# Side-chain swaps in a nanobody against CutA

The target is cation tolerance protein CutA from the Parcubacteria group.

Target sequence: MVLIYTTCRDTKEAVNLGTMILKERLASCVNLWPIQTIYHGKNEGELKNELEAVLMIKTMETKIADIEELISKHHSYAIPYIGAIDIRRFNRSYREWMTTVIKQ

Starting nanobody, numbered sequentially along the chain: QVQLVESGGGLVQPGGSLRLSCAASGFAVSELKVNWYRQVPGQGLEWVTSIQVGGRTYYADSVKGRFTVSRDNPKSTVSLQMNSLKPEDTGVYYCMAVTIDYGSPPHWGQGTQVTVSS

The predicted pose of the binder on its target:
Amino acid sequence: MVLIYTTCRDTKEAVNLGTMILKERLASCVNLWPIQTIYHGKNEGELKNELEAVLMIKTMETKIADIEELISKHHSYAIPYIGAIDIRRFNRSYREWMTTVIKQ
Amino acid sequence: QVQLVESGGGLVQPGGSLRLSCAASGFAVSELKVNWYRQVPGQGLEWVTSIQVGGRTYYADSVKGRFTVSRDNPKSTVSLQMNSLKPEDTGVYYCMAVTIDYGSPPHWGQGTQVTVSS
């Protein structure tokens, strides 16, 4: 079982991508929240500070490729970050629920 | 600053073809993710296709097999070849680009009208 992590331009994008993923039955649930991102700017020594949003996706390992494809297709960034985090386990009742909502 | 100018729209009969062009300046076109959107009368903005920085292409189901997006780096253009056009393809077509710079805002062209009608 995995969490897929990506960062979006804003919460509106995170909602849009998350909704697409759920409508395709590729995940059981998504979480999203605003964040502050610090990153290197174009000029040497420049640090930039901007608001973004996290999209975190609760899913099965077998759906990683399909979710990466969907995000890459629709993401507003030219080079989006998309990471998969292994989850040792979810509690049993939650795992059982996940199998009822995620397509085979 | 990235600037985009669409061209090639017009009136065409159902089943016809059009080729749209998106001329990019202010940034290397090879370092742009370029999308085509269309504004259909009475509906919202609809994503049509994209070409990624690495050249991979994606298409909406409604245009897959009929439309082809391509990039010409020497000419600094992205083209959309539209074949087997249908009345439902009518709309204002916009190209939009995002640069490889982190946090790059979207850059929009001004649009070109495509009308598919008898």

Every structure and outcome here reflects how a prediction model sees the interface, and none is a laboratory measurement.

## Lys33Leu

The binder's Lys33, in CDR1, hydrogen-bonds to the backbone of target Ser72 and His75 and rests against Ala78. What happens with leucine in its place?

Predicted affinity is far lower, and the binder can no longer be placed reliably. Leucine's side chain cannot donate hydrogen bonds, so the swap probably removes an anchor to the target backbone.

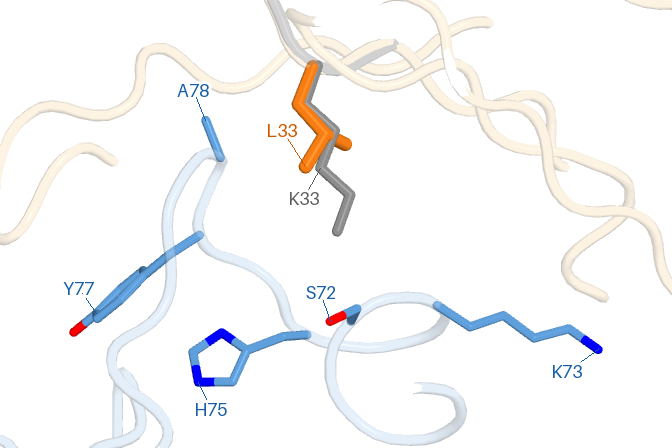
Lys33Leu is overlaid on the earlier pose near target Ser72, His75 and Ala78, with the old side chain gray, the new one orange and target residues blue. In every panel, a dashed line is a polar contact in that particular model; the text follows the consensus of the predictions, so the two can differ.

## Gly103Arg

Gly103, in the binder's CDR3, only grazes target Arg9 and Tyr39. How does arginine fare here?

It comes out ahead in the prediction and is carried forward. Arg103 forms a salt bridge with target Glu50, hydrogen-bonds to Tyr77 and the backbone of Arg9 and Leu51, and lies against Tyr39 and Glu52. Filling this acidic, aromatic site seems to outweigh the nearby positive charge of Arg9.

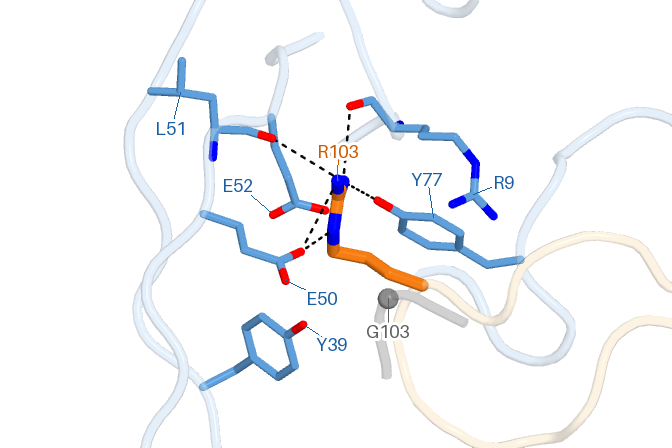
Gly103Arg is shown with target Arg9, Tyr39, Glu50, Leu51, Glu52 and Tyr77.

## Gly54Asp + Tyr58Phe

In the binder's CDR2, Gly54 makes no lasting contact, while Tyr58 leans on Glu69 and Lys73 of a target helix. What follows from adding an acid and removing a hydroxyl?

The design outperforms the best design so far in silico, and both swaps stay. Phe58 keeps the same contacts, and Asp54 gains none. The binder's Arg56 moves its salt bridge from target Glu69 to Glu68 and adds a hydrogen bond to Ser72. That shift may help, but neither swap can be credited alone.

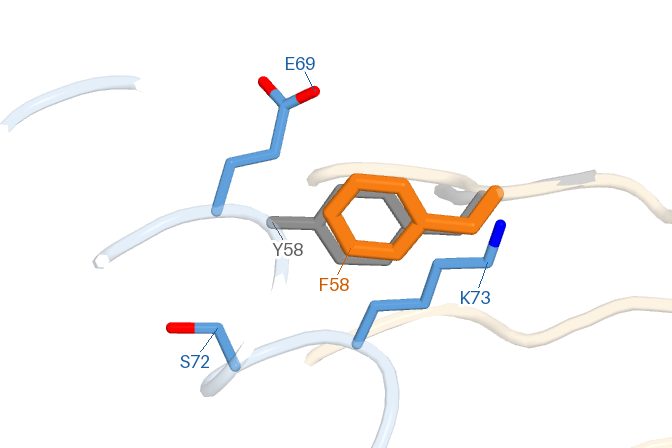
Tyr58Phe is shown with target Glu69, Ser72 and Lys73.

## Lys33Arg + Tyr59Phe

The binder's Lys33 holds the backbone of target Ser72 and His75, and Tyr59 in CDR2 brushes target Lys73. What do two conservative swaps do?

Predicted affinity is lower, so neither is kept. Arg33 still meets target Ala78 but bonds to the backbone of His75 and Tyr77, giving up Ser72, while Phe59 has no consistent contact. Lysine's compact tip may fit better than arginine's broad one, though Phe59 could share the blame.

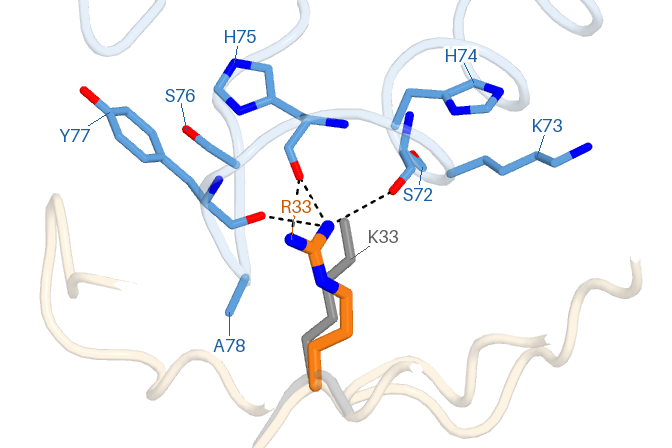
Lys33Arg is shown beside the target stretch from Ser72 to Ala78.

## Asp101Glu

Asp101, in the binder's CDR3, sits against target Lys42 and forms a salt bridge with it. Does a longer acid change anything?

Predicted affinity is essentially unchanged, and Asp101 stays. Glu101 loses the salt bridge and hardly reaches Lys42, which suggests that this charge pair contributes little.

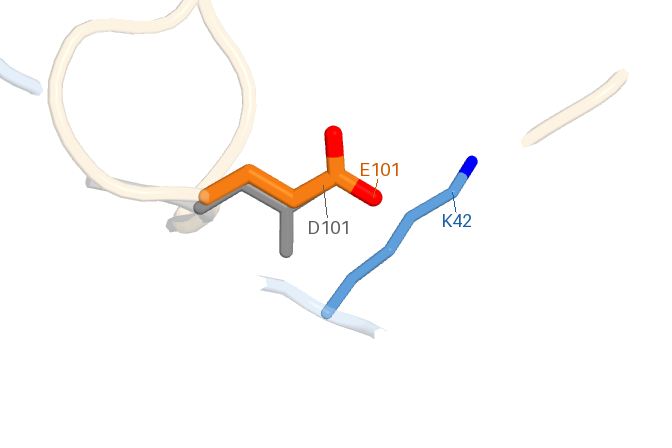
Asp101Glu is shown with target Lys42.

## Lys33Tyr + Thr99Met

The binder's Lys33 bonds to the target backbone beside Ala78, a residue that Thr99 in CDR3 only skims. How do bulkier side chains do at both positions?

The design falls far behind in the prediction, with no dependable placement on the target, and is dropped. A rigid ring probably cannot reproduce lysine's hydrogen bonds, in keeping with Lys33Leu. The effect of Met99 cannot be separated out.

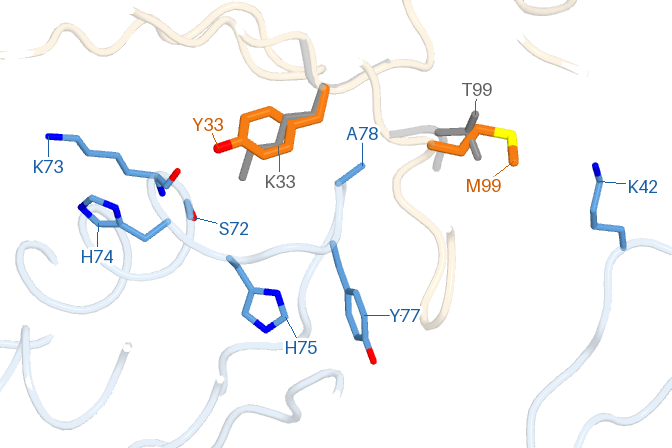
Lys33Tyr + Thr99Met is overlaid on the earlier pose near target Lys42, Ser72, His75 and Ala78.

## Phe58Leu + Tyr102Arg

The binder's Phe58 covers target Glu69 and Lys73. Tyr102, in CDR3, nestles against target Tyr39, Glu52 and Tyr77 and hydrogen-bonds to Glu52. What happens when both rings are replaced?

The design underperforms badly in silico and is set aside. Leu58 still touches the helix, and Arg102 gains a salt bridge with target Glu52 and a backbone hydrogen bond to Arg9. However, the binder's Arg103 loses its own backbone bond to Arg9, and Asp101 lets go of target Lys42. The new contacts may not make up for a disturbed CDR3 and two missing rings.

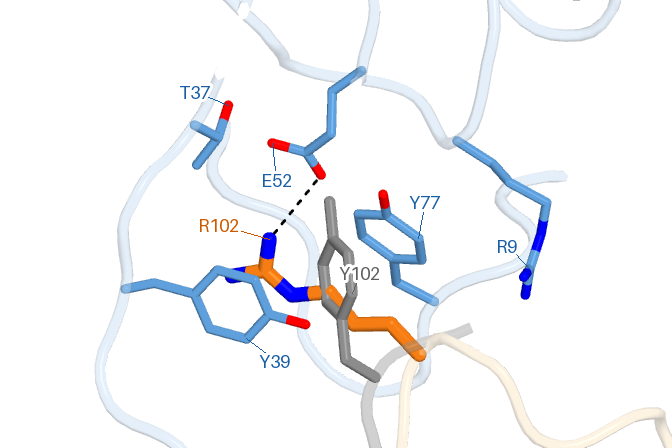
Tyr102Arg is shown with target Arg9, Tyr39, Glu52 and Tyr77, with the old binder overlaid on the new pose.

## Tyr102His + Arg103Pro

The binder's Tyr102 and Arg103 both contact target Tyr39, Glu52 and Tyr77, and Arg103 also reaches Arg9, Glu50 and Leu51. How do histidine and proline compare?

Predicted affinity is much lower, and the pair is discarded. His102 stays against target Tyr39 and Tyr77 but loses Glu52, while Pro103 merely touches Glu50. Proline has neither a charge nor a hydrogen-bond donor, so the lost polar network is a likely cause, possibly compounded by the smaller ring at 102.

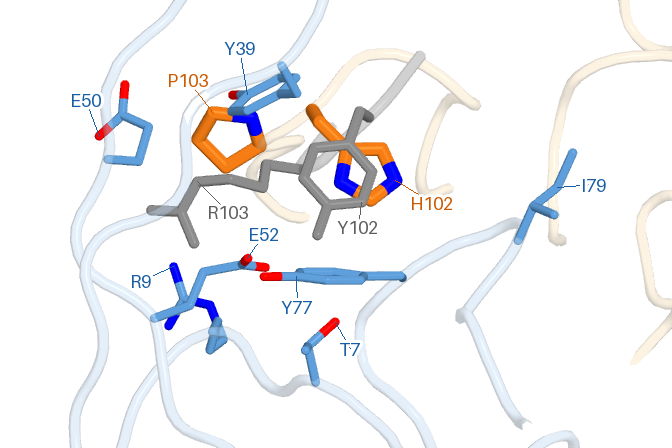
Tyr102His + Arg103Pro is shown with target Arg9, Tyr39, Glu50, Glu52 and Tyr77.

## Phe58Ala

The binder's Phe58 lies across target Glu69 and Lys73. What does trimming it to a methyl group do?

This design comes out far behind in the prediction, so Phe58 stays. Ala58 reaches only Lys73. The binder's Arg56 also loses its salt bridge with target Glu68, and framework Trp47 shifts from target Lys73 to His74. The ring probably both covers the helix and steadies its neighbours.

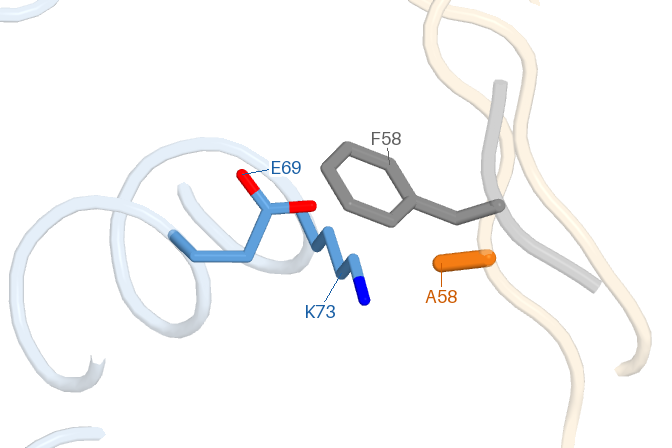
Phe58Ala is shown with target Glu69 and Lys73.

## Pro105Asp

Pro105, in the binder's CDR3, makes glancing contact with target Arg9. What comes of placing an opposite charge there?

The two designs are about level in silico, and Pro105 remains. Asp105 does form a salt bridge with Arg9. The cost of pulling water away from both charges, or of losing proline's stiffness, may cancel the gain.

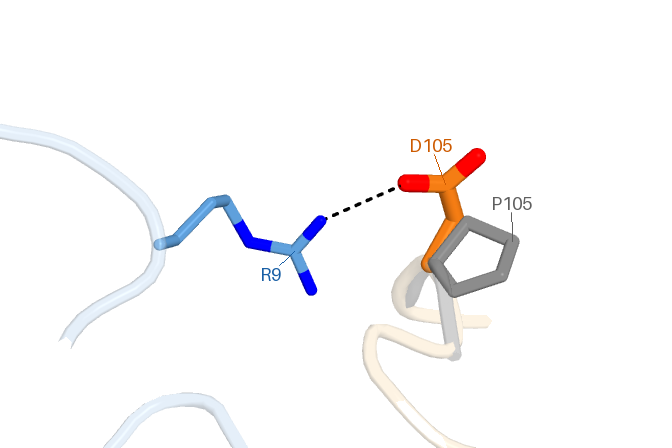
Pro105Asp is shown with target Arg9.

## Arg56Asn + Tyr102Leu

The binder's Arg56, in CDR2, pairs with target Glu68 and hydrogen-bonds to Ser72, while Tyr102 bonds to target Glu52 beside Tyr39 and Tyr77. How do smaller, neutral replacements fare?

Predicted affinity is far lower, no trustworthy pose emerges, and neither swap is kept. Asparagine lacks arginine's reach and charge, and leucine lacks tyrosine's ring and hydroxyl. Either loss, or both, could be responsible.

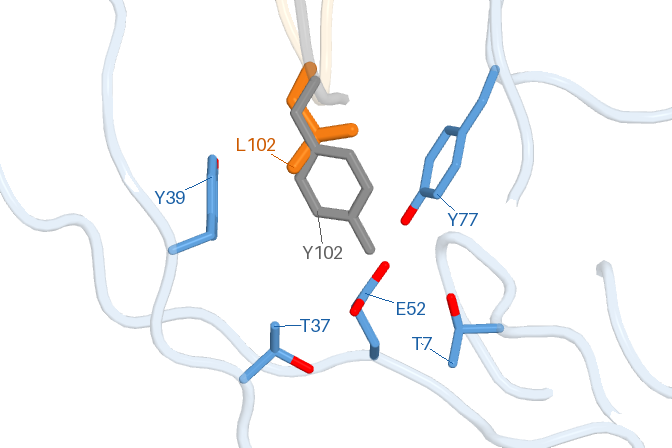
Tyr102Leu is shown with target Thr7, Thr37, Tyr39, Glu52 and Tyr77.

## Gln52Leu + Asp101Tyr

Gln52, in the binder's CDR2, lightly touches target Ser72 and Lys73, and Asp101 has its salt bridge with target Lys42. What happens with more hydrophobic side chains at both?

Predicted affinity is higher, making this the best design so far. Leu52 settles against Ser72, and Tyr101 rests on Lys42 without a salt bridge. Asp101Glu already suggested that the bridge is dispensable, and a ring can cover lysine's hydrocarbon stem. Closer nonpolar contact may explain the gain, though either swap could supply it.

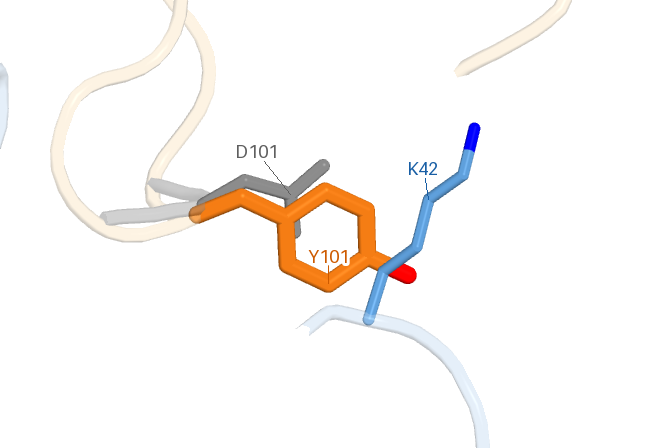
Asp101Tyr is shown with target Lys42.

## Lys33Glu + Tyr102His

The binder's Lys33 now bonds to the backbone of target Ser72, Lys73 and His75, and Tyr102 bonds to target Thr7 and Glu52. What is the effect of a reversed charge and a smaller ring?

The design underperforms by a wide margin in silico, its position on the target is uncertain, and it is dropped. Backbone carbonyl oxygens at a helix end suit a positive donor and would tend to repel glutamate. Histidine may also fall short of tyrosine's partners, so both swaps are suspects.

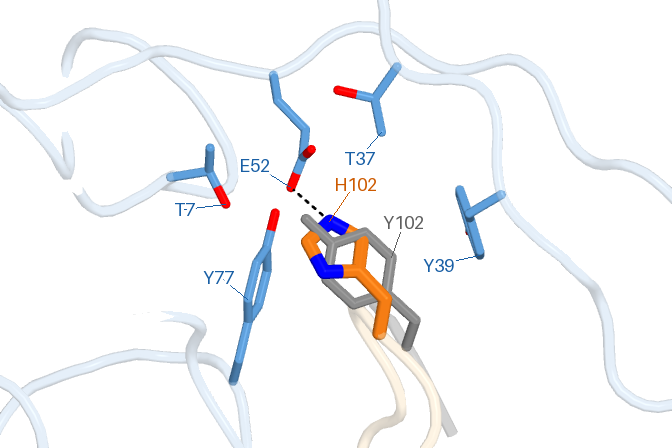
Tyr102His is shown with target Thr7, Thr37, Tyr39, Glu52 and Tyr77.

## Arg56Leu + Phe58Trp

On the target helix, the binder's Arg56 engages Glu68 and Ser72, and Phe58 covers Glu69 and Lys73. How do leucine and a larger ring perform?

They come out far behind in the prediction and are not retained. Trp58 touches the same residues as phenylalanine, but Leu56 finds no stable partner. Losing arginine's polar contacts is a plausible cause, although tryptophan's bulk may also matter.

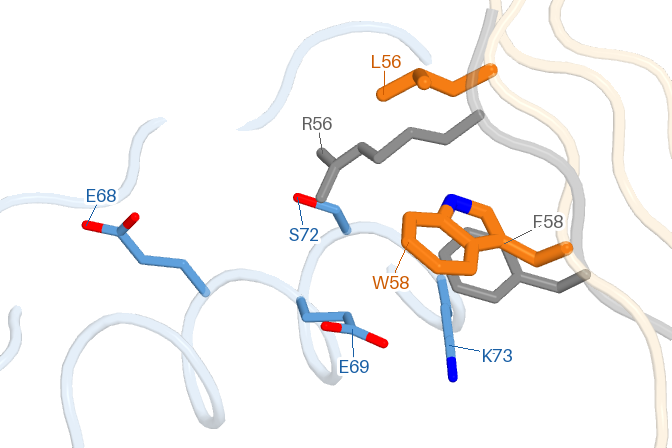
Arg56Leu + Phe58Trp is shown with target Glu68, Glu69, Ser72 and Lys73.

## Leu52Glu + Arg103Gly

The binder's Leu52 sits against target Ser72, and Arg103 fills the site around target Tyr39, Glu50 and Tyr77. What follows from an acid at 52 and a return to glycine at 103?

Predicted affinity is much lower, so both swaps are left out. Glu52 of the binder and Gly103 make only faint contacts, and the binder's Lys33 loses its bond to target Lys73. Since arginine helped when introduced alone, its removal probably explains at least part of the drop.

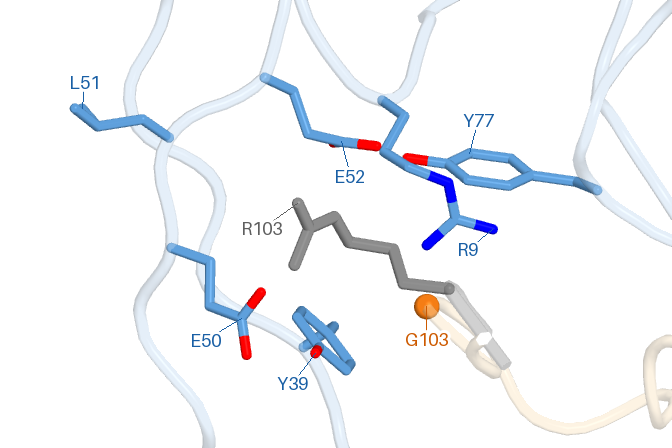
Arg103Gly is shown with target Arg9, Tyr39, Glu50, Leu51, Glu52 and Tyr77.

## Leu52Pro + Val53Arg

In the binder's CDR2, Leu52 contacts target Ser72, and Val53 just reaches target Ala78. What do proline and arginine do here?

The design underperforms heavily in silico and is not adopted. Pro52 loses hold of the target, and Arg53 only brushes target Ile79. These small contact changes do not explain so large a drop, though proline may distort CDR2.

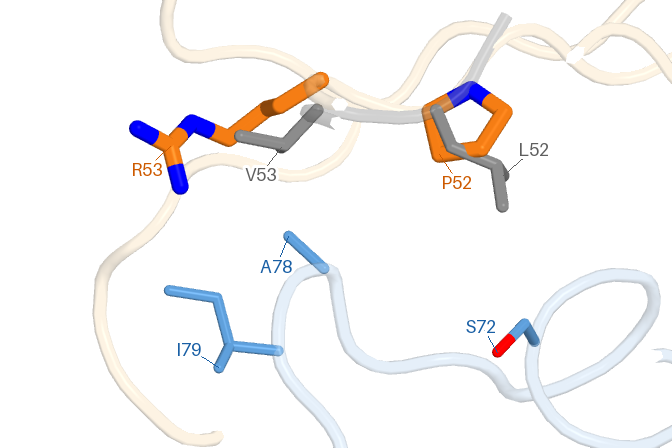
Leu52Pro + Val53Arg is shown with target Ser72, Ala78 and Ile79.

## The resulting design

The best design overall carries Gln52Leu + Gly54Asp + Tyr58Phe + Asp101Tyr + Gly103Arg. Its predicted affinity is far higher than that of the starting design, and its interface is modelled with confidence.

Final sequence: QVQLVESGGGLVQPGGSLRLSCAASGFAVSELKVNWYRQVPGQGLEWVTSILVDGRTFYADSVKGRFTVSRDNPKSTVSLQMNSLKPEDTGVYYCMAVTIYYRSPPHWGQGTQVTVSS

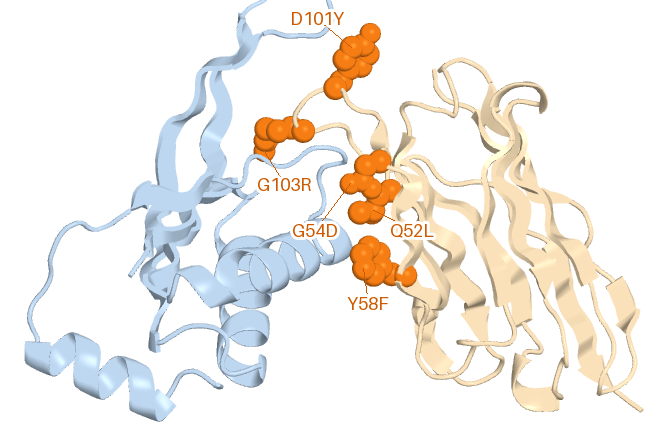
The whole final complex is shown with the target pale blue, the binder pale orange and the side chains that differ from the start as orange spheres.

## What CutA wants from a binder

Along the target helix and the loop after it, the predictions favor lysine at binder position 33, donating hydrogen bonds to the backbone of Ser72, Lys73 and His75. They also favor a ring such as phenylalanine at 58, over target Glu69 and Lys73. Arginine at 56 appears to suit target Glu68 and Ser72, although it was only replaced alongside other swaps.

At the target's strands, the predictions favor arginine at binder position 103, pairing with Glu50 and bonding to Arg9, Leu51 and Tyr77. Tyrosine at 102 seems to complement it by reaching target Thr7, Tyr39 and Glu52, though it too was never swapped alone. Leucine at 52 and tyrosine at 101 are favored as a pair, against target Ser72 and Lys42.

The predictions argue against replacing the binder's Lys33, cutting away the ring at 58 or emptying the site that Arg103 fills. Designs with proline at 52 or 103 also fare poorly. Salt bridges to target Lys42 or Arg9 offer little predicted benefit by themselves, so the favored side chains are mostly those that fit closely or make several contacts at once.